Designing a minibinder against the putative oxidoreductase DltE

The binder covers a largely hydrophobic surface of DltE, a putative oxidoreductase from Bacteroidota. This surface consists of an exposed strand edge with helices on either side. All structures and binding effects here are model predictions, and experiments might show otherwise.

Target sequence: MINVTSGLAFVPYTKVPVYSATKAFFHSFTLSLQYLLQSKNIEVIEIIPPALNTDLGGKGLHDAAPPVSDFIQAIFNQLQAGKTELTFSFSEVLVKANPEELKSAFQRLNPS

Starting binder, 74 residues: MKYYLTIPGYIFEFEKEEDLREALAVVAEAQNNGDSDEVIAKKLEKIKNENGLTIESSFDEELAAIFKIADELQ

Folding the sequences together gives this model.
Amino acid sequence: MINVTSGLAFVPYTKVPVYSATKAFFHSFTLSLQYLLQSKNIEVIEIIPPALNTDLGGKGLHDAAPPVSDFIQAIFNQLQAGKTELTFSFSEVLVKANPEELKSAFQRLNPS
Amino acid sequence: MKYYLTIPGYIFEFEKEEDLREALAVVAEAQNNGDSDEVIAKKLEKIKNENGLTIESSFDEELAAIFKIADELQ
């Protein structure tokens, strides 16, 4: 089972607060499913797409979003390696971030 | 082998890896465009996974559908 979340689960974009909250919910829901379905021998895989061609990395810094083909290749390489948390580019940074790094990423995405 | 692709409120079934790859590309492009999960679901319905499409209106219903699929795979 493959659950698609977003880097916005980790650092909300305040211009789309409900969408960001939905992704945070779905990330938390996915963690619970990974535990609950383990006893049924069902692998739950989370795919965390990078921050979109939105303002996560700053408007204009990612006008050319990473090619979708590169994202797909990275995801399937990680699937074949048996990983259950699949990331690419900026989402890899966000999932490894400590609380201070997430606060910094939030300020960058949502500048005053 | 069957693949289940889940987004908030929606579960899609694919039988072929090629269809899963296409579906993930659609999701990634749609998220880049800022499309809602409802719009993404409509785009995914056009892919060759019409046999297992389940649309849920709440997360409690989505959880129940997931466990039903889990029991069917046993």
């Amino acid at each position: 089972m493959i659950n698609v979340t977003s880097g916005l689960a980790f650092v909300p974009y305040t211009k789309v607060p409900v969408y960001s909250a939905t992704k945070a919910f779905f990330h938390s829901f996915t963690l619970s499913l990974q535990y609950l379905l383990q006893s049924k021998n069902i692998e739950v895989i989370e795919i965390i797409p990078p921050a979109l061609n939105t303002d996560l990395g700053g408007k204009g810094l990612h006008d050319a979003a990473p090619p979708v083909s590169d994202f797909i290749q990275a995801i399937f390489n990680q699937l074949q390696a048996g990983k259950t948390e699949l990331t690419f580019s900026f989402s890899e940074v966000l999932v490894k971030a400590n609380p201070e790094e997430l606060k910094s990423a939030f300020q960058r995405l949502n500048p005053s | 082998m069957k693949y289940y692709l889940t987004i908030p409120g929606y579960i899609f079934e694919f039988e072929k890896e090629e269809d899963l790859r296409e579906a993930l590309a659609v999701v990634a492009e749609a998220q880049n465009n800022g499309d809602s999960d409802e719009v993404i679901a409509k785009k995914l319905e056009k892919i060759k996974n019409e046999n297992g499409l389940t649309i849920e209106s709440s997360f409690d219903e989505e959880l129940a559908a997931i466990f039903k699929i889990a029991d069917e795979l046993q």

The binder's first strand pairs with target I2 and V4 through backbone hydrogen bonds. Its first helix lies against target V68, F71, I72 and F76, and its third runs from target F25 to I42. Each candidate makes a few swaps in the parent, the best design so far. Swaps always refer to binder residues.

Candidate 1 carries L24Q and E29K, and is predicted to be a large regression from the parent. In the parent, L24 sits against target I47 and F76, and E29 against V68. The candidate cannot be placed reliably, so its contacts are unknown. A polar amide in leucine's greasy site is a plausible cause, though the charge reversal may contribute.

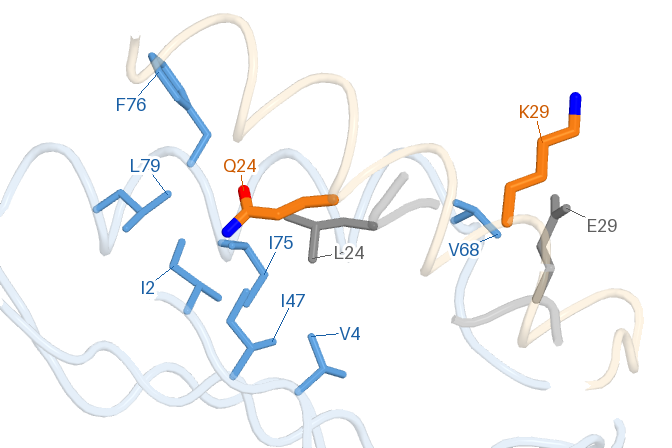
L24Q and E29K near target I47, V68 and F76, with old side chains gray, new ones orange and target residues blue. Dashes in these pictures mark polar contacts in a single prediction; the text goes by what most predictions agree on, which may be fewer bonds.

Compared with the parent, candidate 2, with L5V, A28R and E62D, loses predicted affinity. L5 had touched target I2 and V4, A28 had met V68 and F71, and E62 had grazed F26. Again no dependable pose emerges. A long, charged arginine seems ill suited to alanine's nonpolar spot, but the shorter valine could also cost contact.

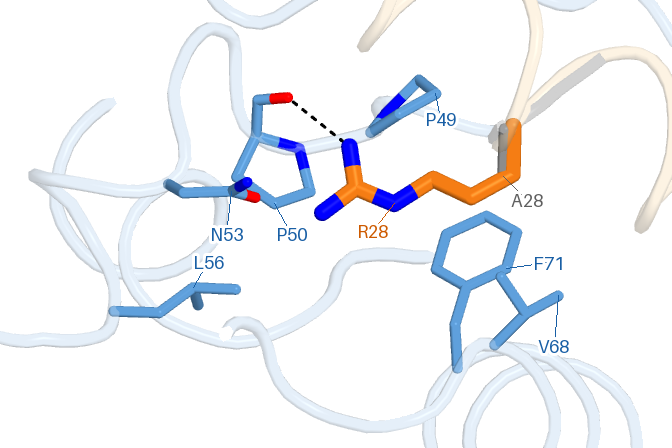
A28R near target P49, V68 and F71.

With R21E and L63I in candidate 3, the modelled interaction is about as strong as before. E21 keeps arginine's contacts with target I72 and F76, and I63 keeps leucine's with F29. Position 21 may therefore work through its carbon stem more than its charge. The parent stays.

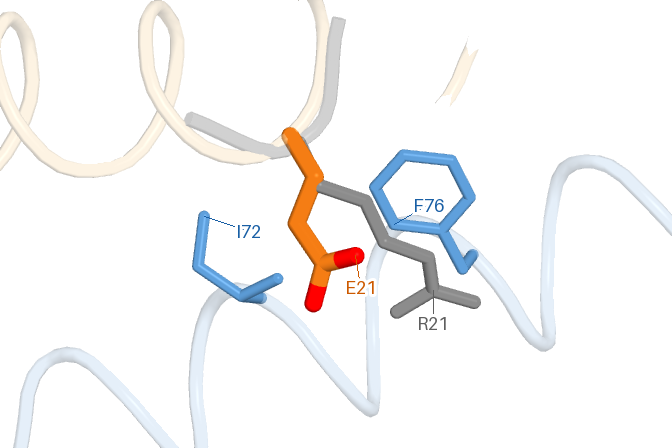
R21E beside target I72 and F76.

For candidate 4, with L5W and R21M, the predicted verdict is strongly unfavorable. The parent uses these positions against target I2 and V4, and I72 and F76, respectively, but the new pose is too uncertain to interpret. Tryptophan may be too bulky beside the paired strands, although its effect is not isolated.

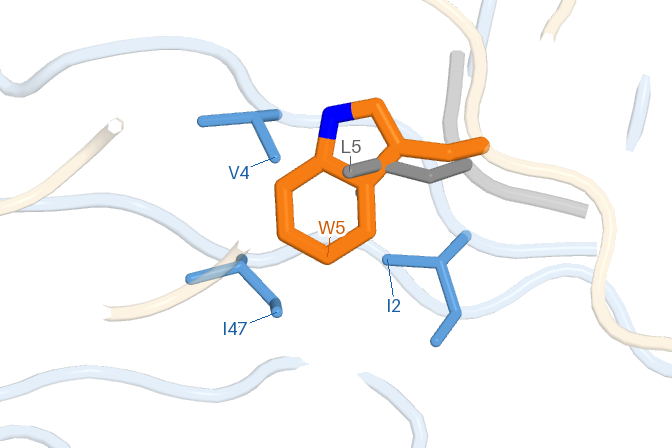
L5W near target I2, V4 and I47.

Candidate 5 brings T6V, Q31M and L73Q, and the computed effect is favorable for binding. Valine has threonine's shape without the hydroxyl. It keeps the strand pairing and the contacts with target N3 and F26, and adds M1. M31 trades a hydrogen bond to the target T5 backbone for contact with P49. Where L73 only brushed target I42, Q73 meets N41 and forms a backbone hydrogen bond with it. Any of these could help, and all three pass into the new parent.

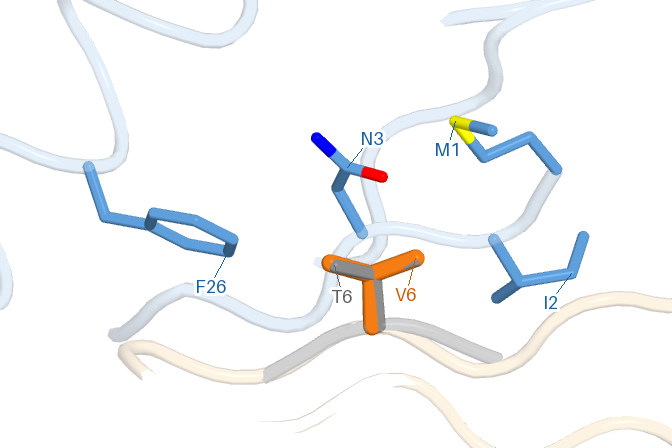
T6V among target M1, I2, N3 and F26.

Candidate 6, with F59W and A70D, falls far behind the parent in predicted binding. W59 loses phenylalanine's contact with target F25. A70 had nestled against target L37 and K40, whereas D70 only skims L36. A carboxylate is costly to bury beside leucines, and the larger ring at 59 may also fit poorly.

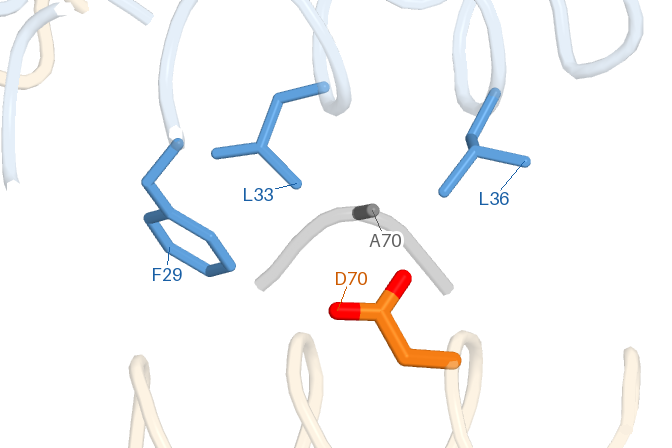
A70D near target F29, L33 and L36, with the old binder laid onto the new pose.

Relative to the parent, candidate 7, with E17R, A25Q and E29A, shows a loss of predicted affinity. R17 still meets target F76, Q25 adds V68 to alanine's contact with I72, and position 29 remains marginal. Binder Q73 loses its hydrogen bond to target N41. The extra contact at 25 may be a poor bargain because it brings a polar group to nonpolar residues.

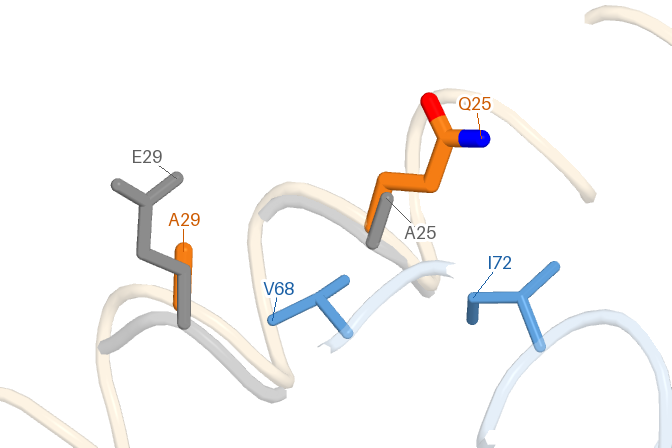
A25Q and E29A beside target V68 and I72.

L20T and A70V, in candidate 8, severely undermine the modelled interaction. L20 had bridged target I2 and F76, and A70 had touched L37 and K40. No trustworthy pose remains. Threonine is shorter and more polar than leucine, and branched valine may crowd alanine's site, so either could be responsible.

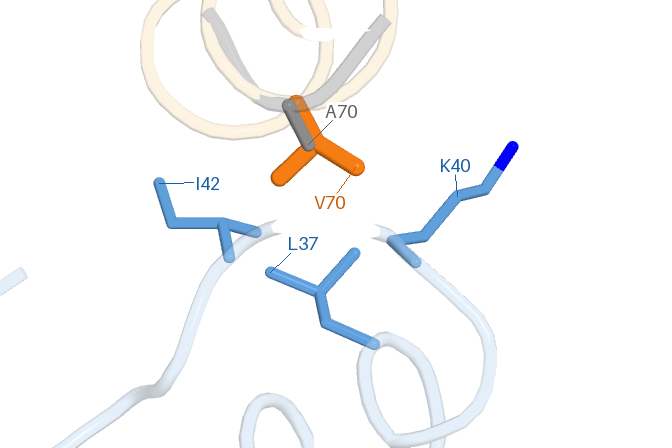
A70V near target L37, K40 and I42, with the variant laid onto the parent's pose.

Looking at R21Y and E62T in candidate 9, the predicted verdict is unfavorable. Y21 touches target F76 but not I72, and T62 gives up a faint contact with F26. Binder E17 and L24 both lose target F76, which suggests that the rigid ring disturbs its neighbors.

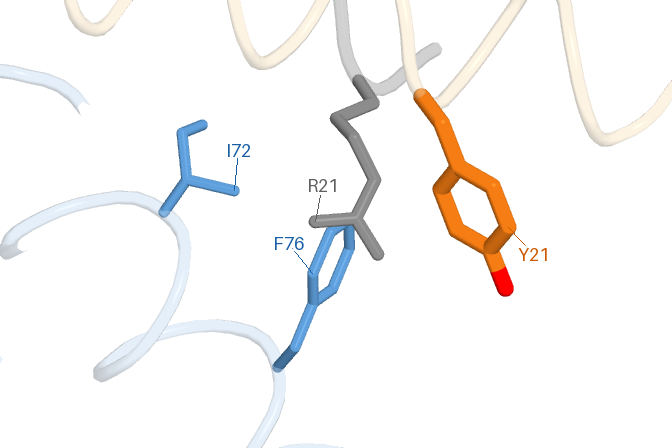
R21Y beside target I72 and F76.

Candidate 10 pairs F67Q with A70I, and the computed effect on binding is very unfavorable. Q67 abandons phenylalanine's contacts with target L36 and L37. I70 keeps L37 and K40 and adds I42, yet the salt bridge from binder D71 to target K40 and the hydrogen bond to N41 disappear. The helix has probably lost a hydrophobic anchor, and extra bulk at 70 may displace its end.

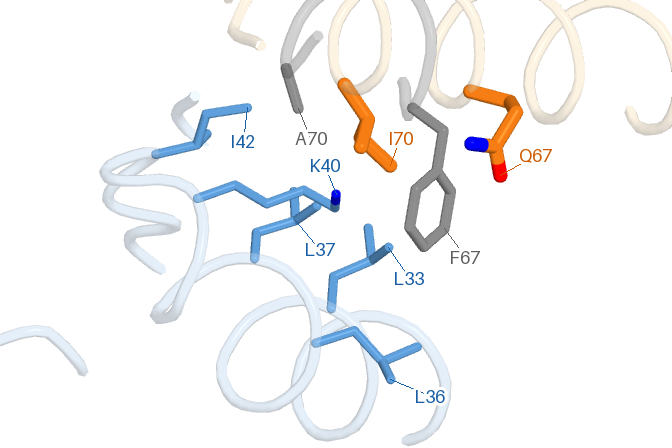
F67Q and A70I near target L36, L37, K40 and I42.

Candidate 11, with P8K and F59Y, is predicted to be a major step back from the parent. K8 loses proline's contacts with target T22 and F26, and Y59 loses F25. The binder shifts, and its V6 no longer pairs with target V4. Both swaps add polarity near an aromatic patch, which may explain the disruption.

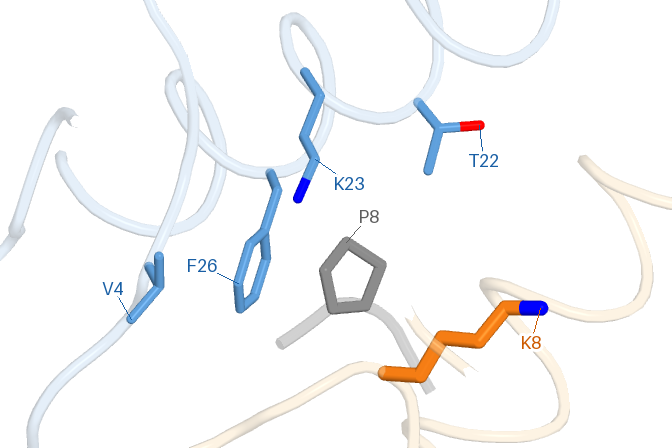
P8K near target V4, T22, K23 and F26.

Against the parent, candidate 12, with A28V and E62Q, gains predicted affinity. V28 keeps target F71 but drops V68, while Q62 grazes F26 just as glutamate did. Binder L24 moves from target F76 to I72. The contacts do not clearly explain the gain, though valine may fill the space better, or removing a charge may help. Both swaps are carried forward.

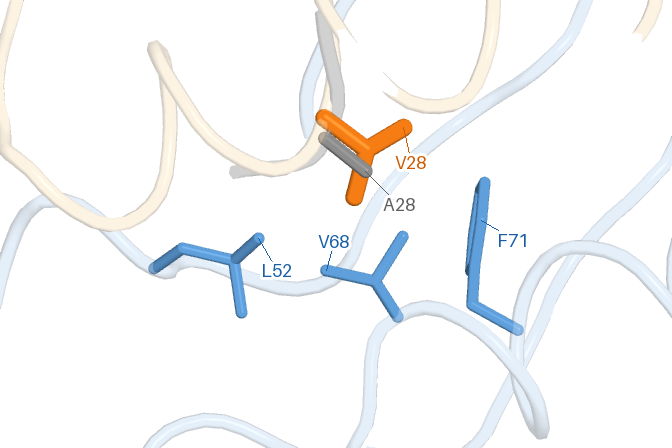
A28V among target L52, V68 and F71.

With E29L, A70Q and D71Y, candidate 13 has a greatly weakened modelled interaction. L29 firms up a marginal contact with target V68. However, Q70 loses target L37 and K40, and Y71 cannot replace aspartate's salt bridge to K40. The damage probably starts at the end of the third helix.

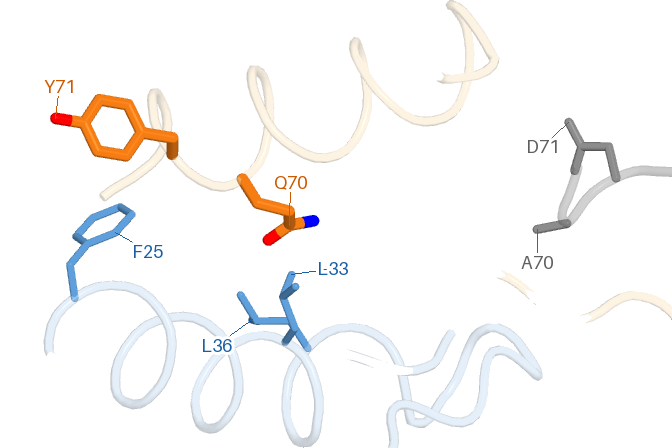
A70Q and D71Y with target F25, L33 and L36, the old binder laid onto the new pose.

For E17R and A25K in candidate 14, the predicted verdict is unfavorable. The two positions still touch target F76 and I72, respectively, so their contacts explain little. Lysine's charge may be unwelcome beside isoleucine, but E17R also appeared in candidate 7 and could account for both setbacks.

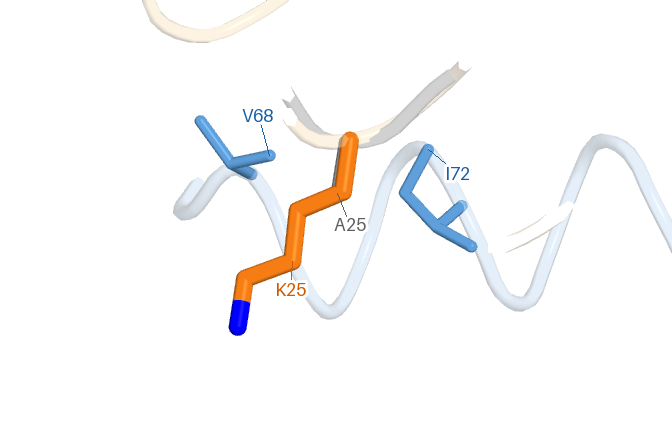
A25K beside target V68 and I72.

Candidate 15 carries V6T and Q73Y, with a computed effect that is unfavorable for binding. T6 keeps the strand pairing and adds hydrogen bonds to target I2 and N3, but loses valine's contact with F26. Y73 meets target N41 much as glutamine did. Together with candidate 5, this suggests that nonpolar contact at 6 is worth more than extra hydrogen bonds, although position 73 changes both times.

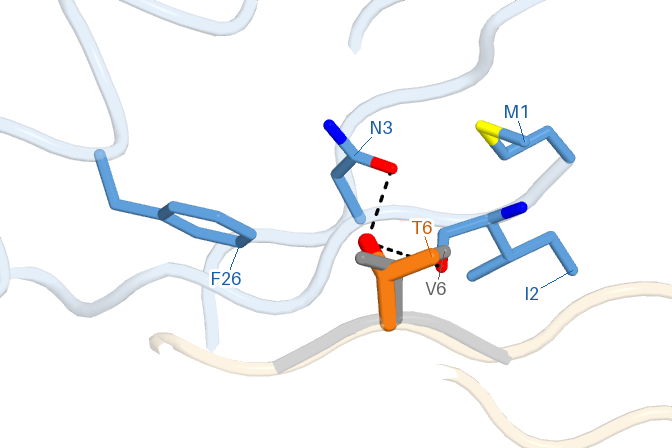
V6T among target M1, I2, N3 and F26.

Candidate 16, with A25I and E56T, is a predicted improvement on the parent. I25 offers target I72 a larger hydrophobic side chain, and binder V28 and E29 now both settle against target V68. Loop position 56 has no lasting target contact before or after. Isoleucine is thus the likelier cause, and both swaps enter the new parent.

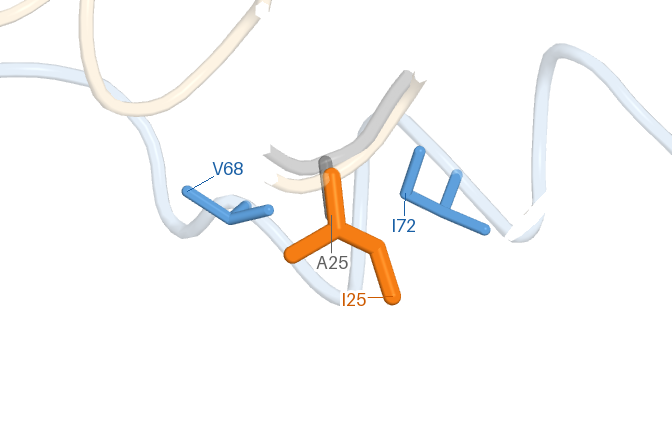
A25I beside target V68 and I72.

In comparison with the parent, candidate 17, with P8A, V28S and L63A, shows lower predicted affinity. A8 loses target T22 and F26. S28 exchanges target V68 for I72 while keeping F71, and A63 still reaches F29. All three swaps remove nonpolar bulk, which probably loosens the fit.

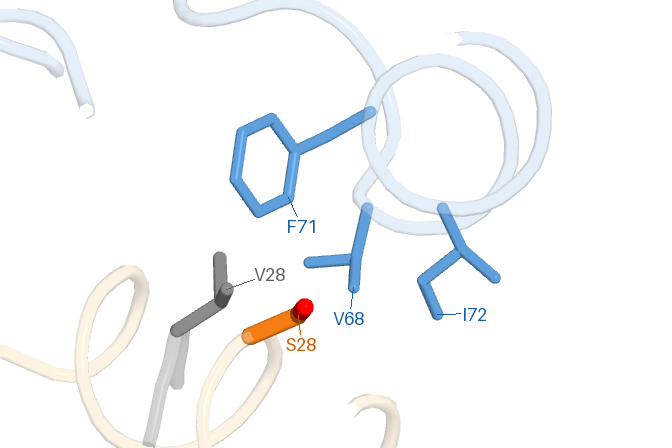
V28S among target V68, F71 and I72.

F12I and F14L, in candidate 18, reinforce the modelled interaction. Both lie on the binder's second strand, and neither has a stable target contact before or after. Binder L20 gains contact with target F76, so the smaller side chains may act indirectly by letting the first helix settle. Both are kept in the new parent.

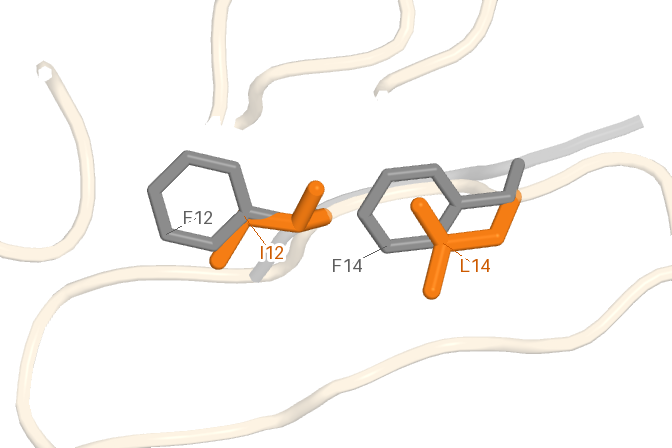
F12I and F14L, with no target residue close enough to draw.

Looking at Y4F and F67W in candidate 19, the predicted verdict is unfavorable. F4 preserves tyrosine's contact with target M1 and its pairing with I2. W67 keeps target L36 and L37 and adds K40, but binder Q73 loses its hydrogen bond to N41. The larger ring may nudge the helix end aside.

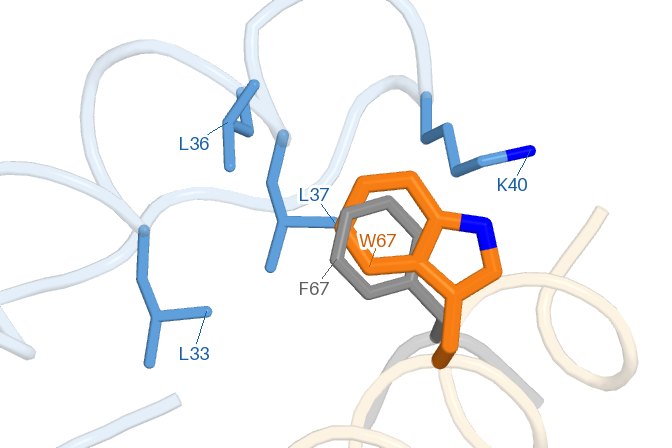
F67W among target L33, L36, L37 and K40.

The best design overall is candidate 18, which is predicted to bind far better than the start and has a confidently modelled interface. It carries T6V, F12I, F14L, A25I, A28V, Q31M, E56T, E62Q and L73Q.

Final sequence: MKYYLVIPGYIIELEKEEDLREALIVVVEAMNNGDSDEVIAKKLEKIKNENGLTITSSFDEQLAAIFKIADEQQ

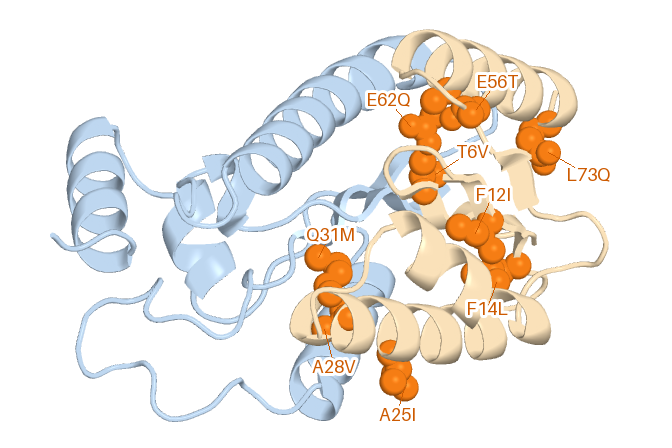
The final complex, with the target pale blue, the binder pale orange and the side chains that differ from the start as orange spheres.

The predictions favor a binder that pairs its strand with the target and covers both flanks with well-fitted nonpolar side chains. Since swaps always came in groups, preferences at single positions remain inferences. Binder positions 4 and 6 pair with target I2 and V4, with leucine at 5, and with V6 and P8 covering target F26. On the first helix, the models favor aliphatic residues: L20 and L24 against target F76, I25 against V68 and I72, V28 against F71, and M31 against P49.

On the third helix, they favor phenylalanine at 59 against target F25 and F26 and at 67 against L36 and L37, with L63 and I66 covering F29 between them. A small alanine suits position 70, next to D71's salt bridge with target K40 and the backbone hydrogen bond from Q73 to N41. The predictions argue against new polar or charged groups at 8, 20, 24, 25 and 28, tryptophan at 5, 59 or 67, and enlarging position 70.